# Side-chain swaps in a nanobody against a C-type lectin domain

The target was a C-type lectin domain-containing protein from Calyptratae: MTLVAVDTLEKNAALIKILKTQFDDKHFNIWIGGNDLGNNGFFIWYSTGKRFEFTNWSKGNPDHYTELEHCVHYFDRTDFEWNDANCMQKMGFICEENRFLKEMRKNLAVKKNFIDQLFLL

The starting binder was a nanobody (VHH): QVQLQESGGGLVQAGGSLRLSCAASGSILRDLYMGWYRQAPGKEREQVAGITSDGRTNYADSVKGRFTISRDNDTVYLQMNSLKPEDTAVYYCAALYSSAENPFILFLYWGQGTQVTVSS

Predicted complex (target, then binder):
Amino acid sequence: MTLVAVDTLEKNAALIKILKTQFDDKHFNIWIGGNDLGNNGFFIWYSTGKRFEFTNWSKGNPDHYTELEHCVHYFDRTDFEWNDANCMQKMGFICEENRFLKEMRKNLAVKKNFIDQLFLL
Amino acid sequence: QVQLQESGGGLVQAGGSLRLSCAASGSILRDLYMGWYRQAPGKEREQVAGITSDGRTNYADSVKGRFTISRDNDTVYLQMNSLKPEDTAVYYCAALYSSAENPFILFLYWGQGTQVTVSS
């Protein structure tokens, strides 16, 4: 399980619809799987390693003000827009199965003896 | 941990019907939502239908009137009628749960997918 990659408009819309329905339109800060920890200002989805293409940043974000704000969350003061924040902040989070790792493990199942040498992730 | 087990995919002629099933196990989590998504070759995964734990449903416009989602406890079903070649895709079950102890800790699970092929 890794933090969710919100990498398409449809996935974002589906997640928002679920969250709004379940929590009666109340908004909470919720970590999602985006960060720029590897290169400041260069955001990727941790689970896939892919650069952000679809985004839903709140106005003025990402702002990079403190150099400590490298992690992405649904921002509770907005309608599920994104903010960057210090990765050590405590908030809710949403995880999914890492399909990239799951697919890589399937492909290596034929060669089980090589799995310990998995250099891709 | 939750495991999703899908069944019911296959090859069918256009105009035909299939019924997909997805059984969930791993009962200590609080069930919030279950749904079906599909991915055709070269396309992004898209929502097909969803159902909340209290029975509210939604559908993609492309399947309204042809597909019906339902659930019975830990199993979600997708009845697919009047199938078209455009419905050909891998269909994935999805489930959203929360921790019983903290409702702000959310877990999204995907099934392995079941192939649906609609021939003309």
């Amino acid at each position: 399980m890794t933090l969710v990659a919100v990498d398409t408009l449809e996935k974002n819309a589906a997640l928002i619809k679920i969250l709004k329905t379940q929590f009666d339109d109340k908004h909470f800060n919720i970590w999602i799987g985006g960060n720029d920890l590897g290169n400041n200002g260069f955001f990727i989805w941790y689970s896939t390693g892919k650069r952000f293409e679809f985004t839903n940043w709140s106005k003025g974000n990402p702002d990079h003000y403190t150099e400590l704000e490298h992690c992405v969350h649904y921002f509770d003061r907005t309608d599920f827009e994104w903010n960057d924040a210090n990765c050590m902040q405590k908030m809710g989070f949403i995880c999914e199965e890492n399909r990239f790792l799951k697919e890589m493990r399937k492909n290596l199942a034929v060669k089980k003896n090589f799995i310990d040498q998995l250099f891709l992730l | 941990q939750v495991q999703l087990q899908e069944s019911g995919g296959g090859l069918v002629q256009a105009g035909g019907s299939l019924r997909l099933s997805c059984a969930a196990s791993g009962s200590i989590l609080r069930d919030l939502y279950m749904g079906w998504y599909r991915q055709a070759p070269g396309k992004e995964r898209e929502q097909v239908a969803g159902i909340t734990s209290d029975g509210r449903t939604n559908y993609a416009d492309s399947v309204k009137g042809r597909f019906t989602i339902s659930r019975d406890n830990d199993t979600v079903y997708l009845q697919m009628n009047s199938l078209k070649p455009e419905d050909t895709a891998v269909y994935y079950c999805a489930a959203l749960y929360s921790s019983a102890e903290n409702p702000f800790i959310l877990f999204l699970y995907w099934g392995q997918g079941t192939q649906v092929t609609v021939s003309s």

The site combined a helical surface (target A14 to F23) with a strand (target F93 to C95) and nearby loops. The nanobody's CDR3 paired with the strand through backbone hydrogen bonds, while CDR1 and CDR2 lay against the helix. Residues are numbered sequentially along each chain, not by an antibody scheme, and belong to the binder unless marked as the target's. All structures and outcomes here were computed, and none was measured in the laboratory.

## Round 1: I28T and L108Y

With I28T in CDR1 and L108Y in CDR3, the design scored below the start. I28 had no persistent target contact, whereas L108 shared a backbone hydrogen bond with target C95. The variant could not be placed reliably, and neither swap could be singled out.

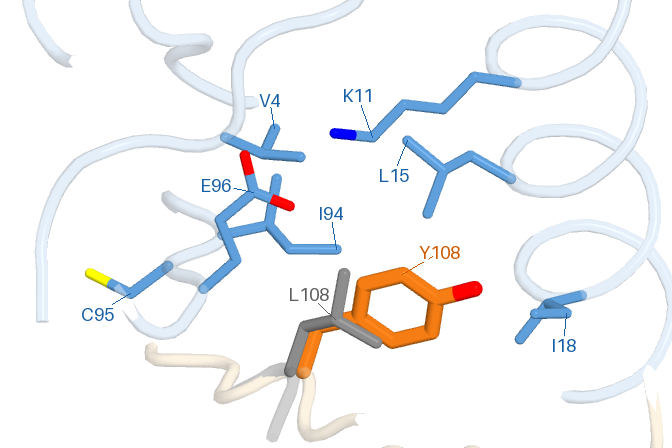
L108Y near target L15, I18, I94 and C95, with the old side chain gray, the new one orange and target residues blue. Here and below, any dashes link polar atoms that lie close in one sampled model; the discussion ignores those that don't recur across predictions.

## Round 2: L108E

L108E alone decreased predicted affinity. The binding mode became uncertain, and with it the backbone bond to target C95. Glutamate can form the same backbone bonds as leucine, so the cost may have come from bringing a charge near hydrophobic target residues such as L15.

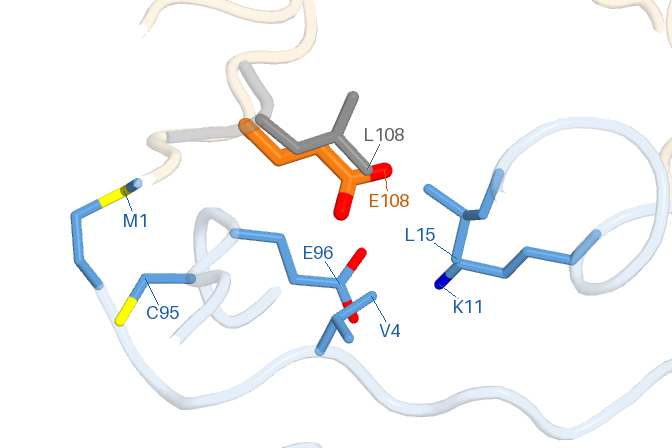
L108E laid onto the earlier design's pose, near target V4, K11, L15 and E96.

## Round 3: Y33L and L108H

Combining Y33L in CDR1 with L108H had a negative predicted effect. Y33 had rested against target I18, and no dependable arrangement emerged for the variant. Either losing that broad ring or adding a more polar side chain at 108 could have been responsible.

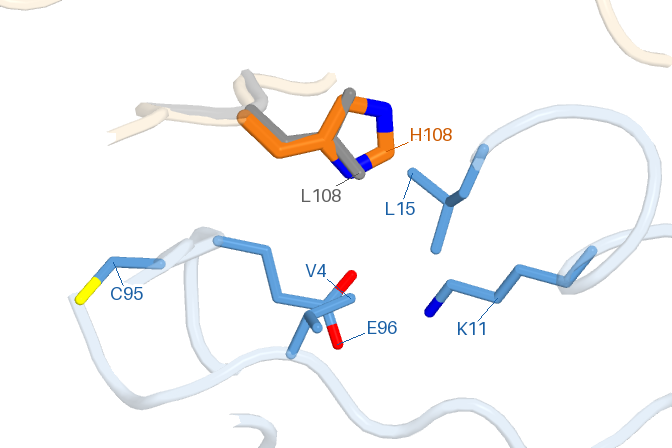
L108H laid onto the earlier design's pose, near target K11, L15 and C95.

## Round 4: Y109R

The modelled interface deteriorated with Y109R in CDR3. The tyrosine had touched target M1, while the arginine variant had no well-defined position. A flexible, charged side chain was probably a poorer partner for methionine than an aromatic ring.

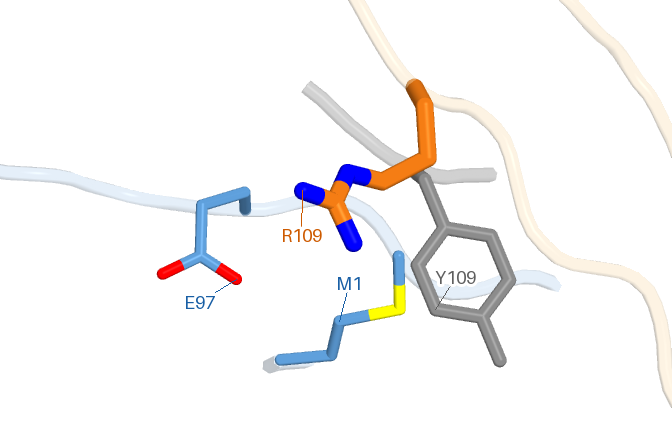
Y109R beside target M1 and E97.

## Round 5: D31L

D31L in CDR1 increased predicted affinity, giving a new best design so far. Neither aspartate nor leucine contacted the target consistently, so the effect appeared indirect. Elsewhere, L96 gained contact with target Q22, W110 formed a backbone hydrogen bond to target K102, and R45 no longer sat near the like-charged target R99. The contacts did not explain how the swap caused these shifts.

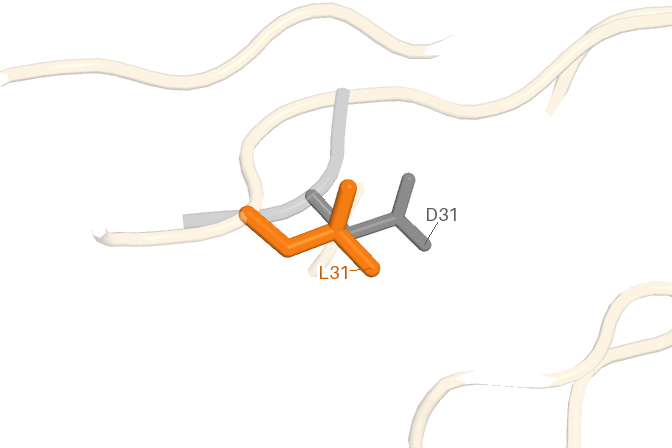
D31L, with no target residue close enough to be drawn.

## Round 6: L108Y

L108Y, made on the D31L design, scored far below it. Here L108 had nestled against target L15 and I18 while bonding to the backbone of target C95. With tyrosine, the complex could not be modelled with confidence, perhaps because the larger ring was hard to accommodate in this background.

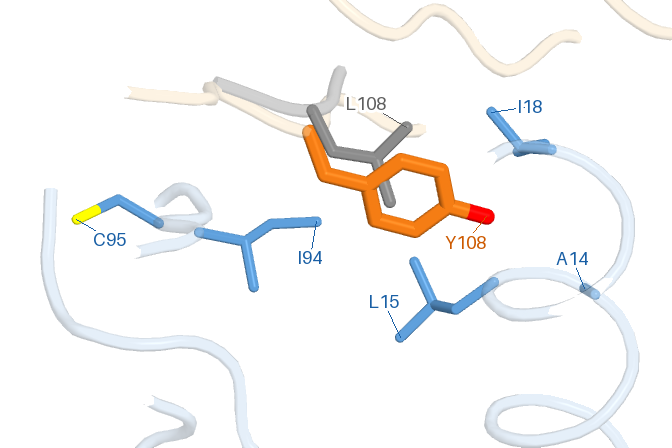
L108Y among target A14, L15, I18 and I94.

## Round 7: Y33A and L106V

Predicted affinity decreased sharply with Y33A and L106V. Y33 had covered target I18 and T21. L106, in CDR3, had lain against target F23 and I94, its backbone bonded to target F93 and C95. Both swaps removed hydrophobic bulk, a plausible reason why the variant found no settled orientation.

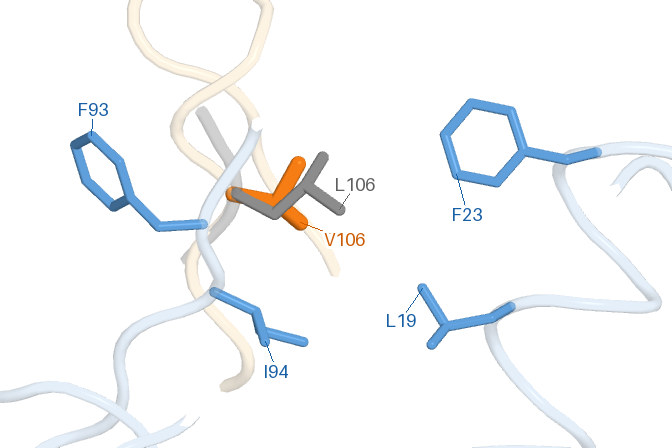
L106V laid onto the earlier design's pose, near target L19, F23, F93 and I94.

## Round 8: D54G and L106A

D54G in CDR2 together with L106A had a strongly negative predicted effect, and the placement was again unreliable. D54 had no regular partner on the target. Suspicion therefore fell on alanine being too short to reach target F23 and I94, although glycine might also have loosened CDR2.

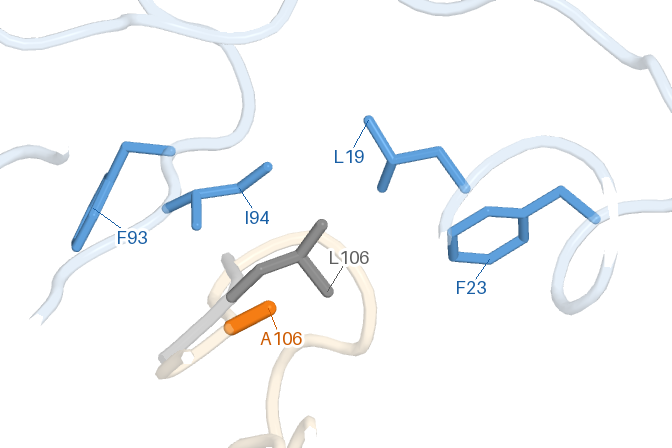
L106A facing target L19, F23, F93 and I94.

## Round 9: R56F and F107Y

With R56F in CDR2 and F107Y in CDR3, the modelled interface deteriorated greatly. R56 had formed a salt bridge with target D24 and hydrogen bonds to the backbone of target T21 and Q22, none of which a phenylalanine side chain can supply. F107 had touched target M1 and C95. With no trustworthy structure for the variant, the role of tyrosine's added hydroxyl remained unknown.

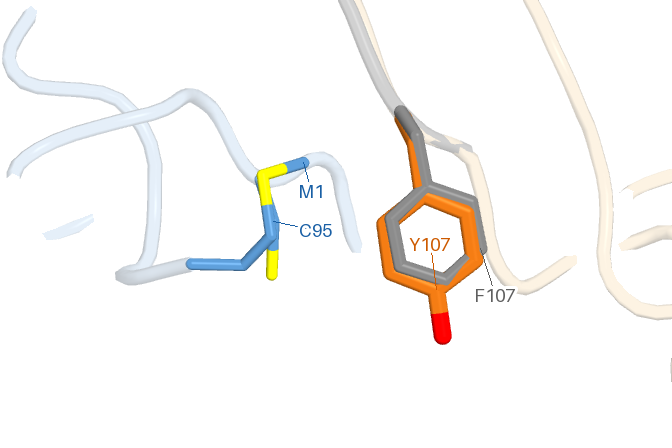
F107Y beside target M1 and C95.

## Round 10: M34A and D54R

M34A in CDR1 and D54R in CDR2 scored above the best design so far, and both were carried forward with D31L. Position 34 made no lasting target contact before or after. R54 formed a salt bridge with target D24, where aspartate had offered only a like charge.

Y33 and T52 also gained contact with target Q22, and S53 made a backbone hydrogen bond to it. Meanwhile, Y37 left target A14 and I18, and R56 lost its bond to the backbone of target Q22. The charge reversal was an appealing explanation, but it was not tested apart from M34A.

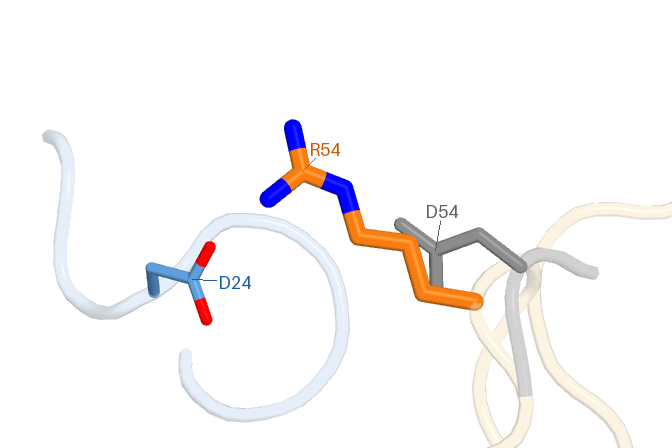
D54R beside target D24.

## Round 11: S53G and F104L

S53G in CDR2 with F104L in CDR3 decreased predicted affinity steeply. S53 had hydrogen-bonded to target Q22 through both backbone and side chain, while F104 had leaned on target F28 and paired with the backbone of target F93. The variant's position was unresolved. Glycine removed a hydroxyl and leucine an aromatic ring, and this round could not separate the two losses.

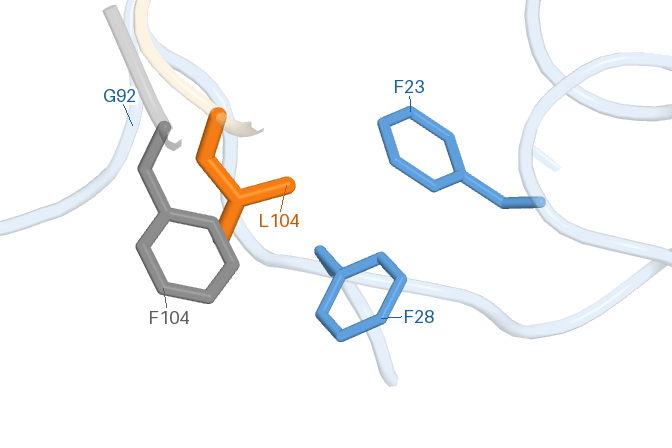
F104L near target F23, F28 and G92.

## Round 12: S53R and R54G

The predicted effect of S53R with R54G was strongly negative. Shifting the arginine along by one position removed both the serine that bonded to target Q22 and the side chain that paired with target D24. No convincing complex formed, suggesting that keeping a positive charge in the loop was not enough.

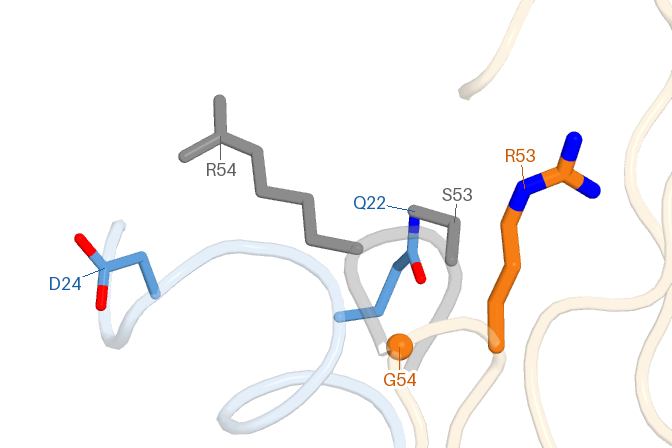
S53R and R54G near target Q22 and D24.

## Round 13: S53T and I105T

S53T and I105T scored well below the best design so far and left the binding mode in doubt. Threonine kept a hydroxyl at 53, but its extra methyl might have crowded target Q22. In CDR3, it made position 105 smaller and more polar, where isoleucine had lain against target F93.

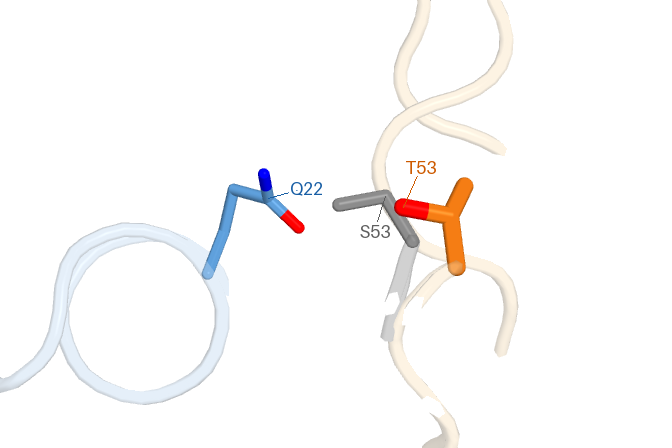
S53T beside target Q22.

## Round 14: S53G and R54G

Under S53G and R54G, the modelled interface deteriorated severely, with no clear docking arrangement. The side chains that had engaged target Q22 and D24 were both gone, and adjacent glycines probably made CDR2 more flexible as well.

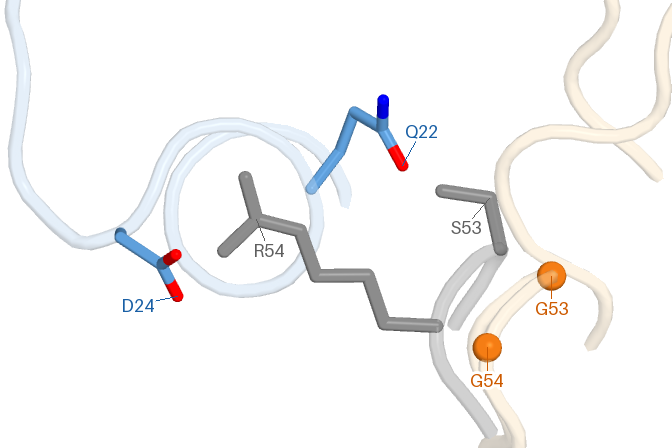
S53G and R54G near target Q22 and D24.

## Round 15: I28G and S53R

I28G with S53R brought a large decrease in predicted affinity. I28 had no stable target contact, and the variant could not be positioned with certainty even though R54 remained. The repeated declines pointed to serine's fit against target Q22, although every replacement of S53 had come with a second swap.

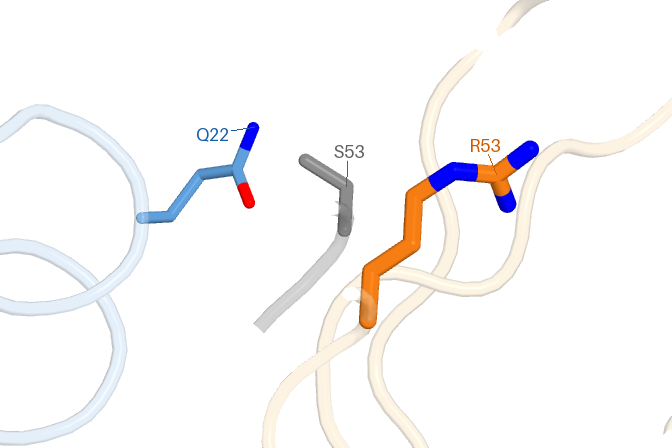
S53R beside target Q22.

## Round 16: F104M and L106Y

F104M and L106Y left predicted affinity essentially unchanged and were not kept. M104 touched target G92 instead of target F28, and Y106 took over leucine's contacts with target F23 and I94. The backbone bonds to the target strand survived. Position 106 thus appeared to accept a larger side chain, at least alongside M104.

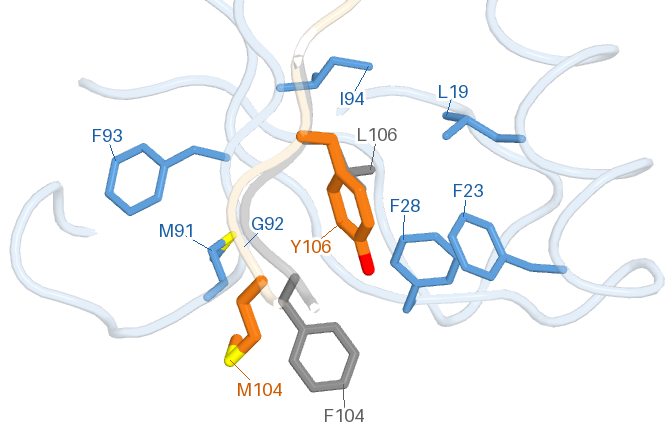
L106Y and F104M near target F23, F28, G92 and I94.

## Round 17: F104L and L108Y

With F104L and L108Y, the modelled interface improved, and both swaps were kept. L104 preserved the contact with target F28 and the backbone bond to target F93. L108 had shown only its backbone bond to target C95 in this background, whereas Y108 also lay against target L15, I18 and I94.

Filling that hydrophobic patch plausibly helped, yet L108Y had scored poorly in rounds 1 and 6. Its value therefore seemed to depend on F104L, on M34A and D54R, or on their combination. The retained contacts of L104 also suggested that S53G had been the liability in round 11.

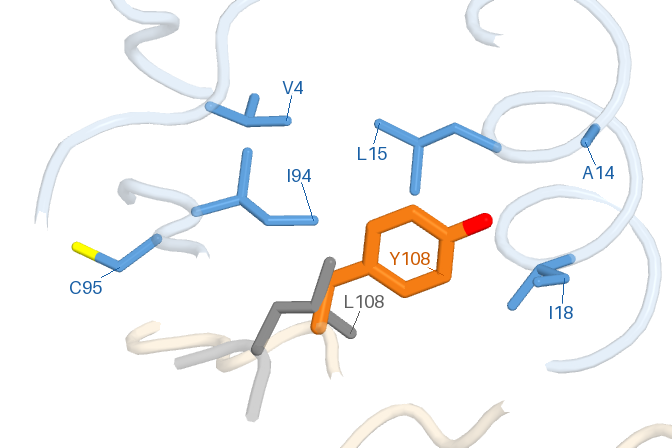
L108Y among target A14, L15, I18, I94 and C95.

## The resulting design

The best design overall carried D31L, M34A, D54R, F104L and L108Y: QVQLQESGGGLVQAGGSLRLSCAASGSILRLLYAGWYRQAPGKEREQVAGITSRGRTNYADSVKGRFTISRDNDTVYLQMNSLKPEDTAVYYCAALYSSAENPLILFYYWGQGTQVTVSS

It scored far above the start, although its predicted interface was only moderately confident. Target D24 was paired with R56, and the R54 salt bridge was no longer evident. In the framework, Q47 hydrogen-bonded to target K17, while E44 sat near the like-charged target E10.

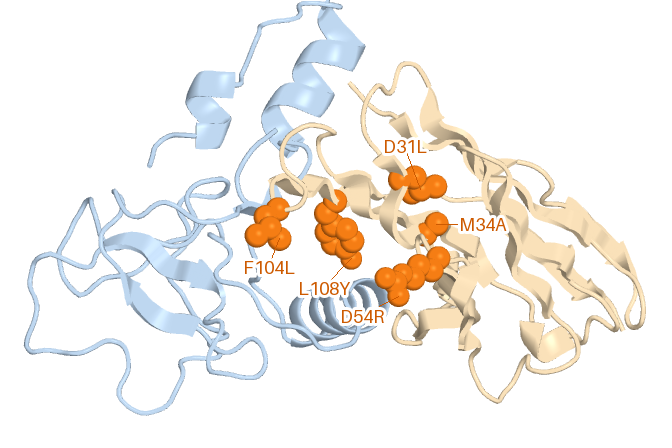
The final complex, with the target pale blue, the binder pale orange and side chains that differ from the start as orange spheres.

## What the target wants from a binder

The predictions favored a CDR3 whose backbone paired with target F93 and C95 and whose side chains were hydrophobic or aromatic. Leucine or phenylalanine at 104 met target F28, isoleucine at 105 met target F93, and leucine or tyrosine at 106 covered target F23 and I94. F107 and Y109 lay against target M1. Position 108 took leucine or, only in the final context, tyrosine against target L15 and I18.

Along the helix and the following loop, the models favored Y33 over target I18 and T21, a small hydrogen-bonding serine at 53 for target Q22, and arginine at 54 and 56 near target D24. Leucine was preferred to aspartate at 31, despite making no steady contact.

The predictions argued against glutamate at 108 and arginine at 109. They also disfavored shrinking 33 or 106, making 105 polar, and replacing S53 or R56, though that evidence came only from paired swaps.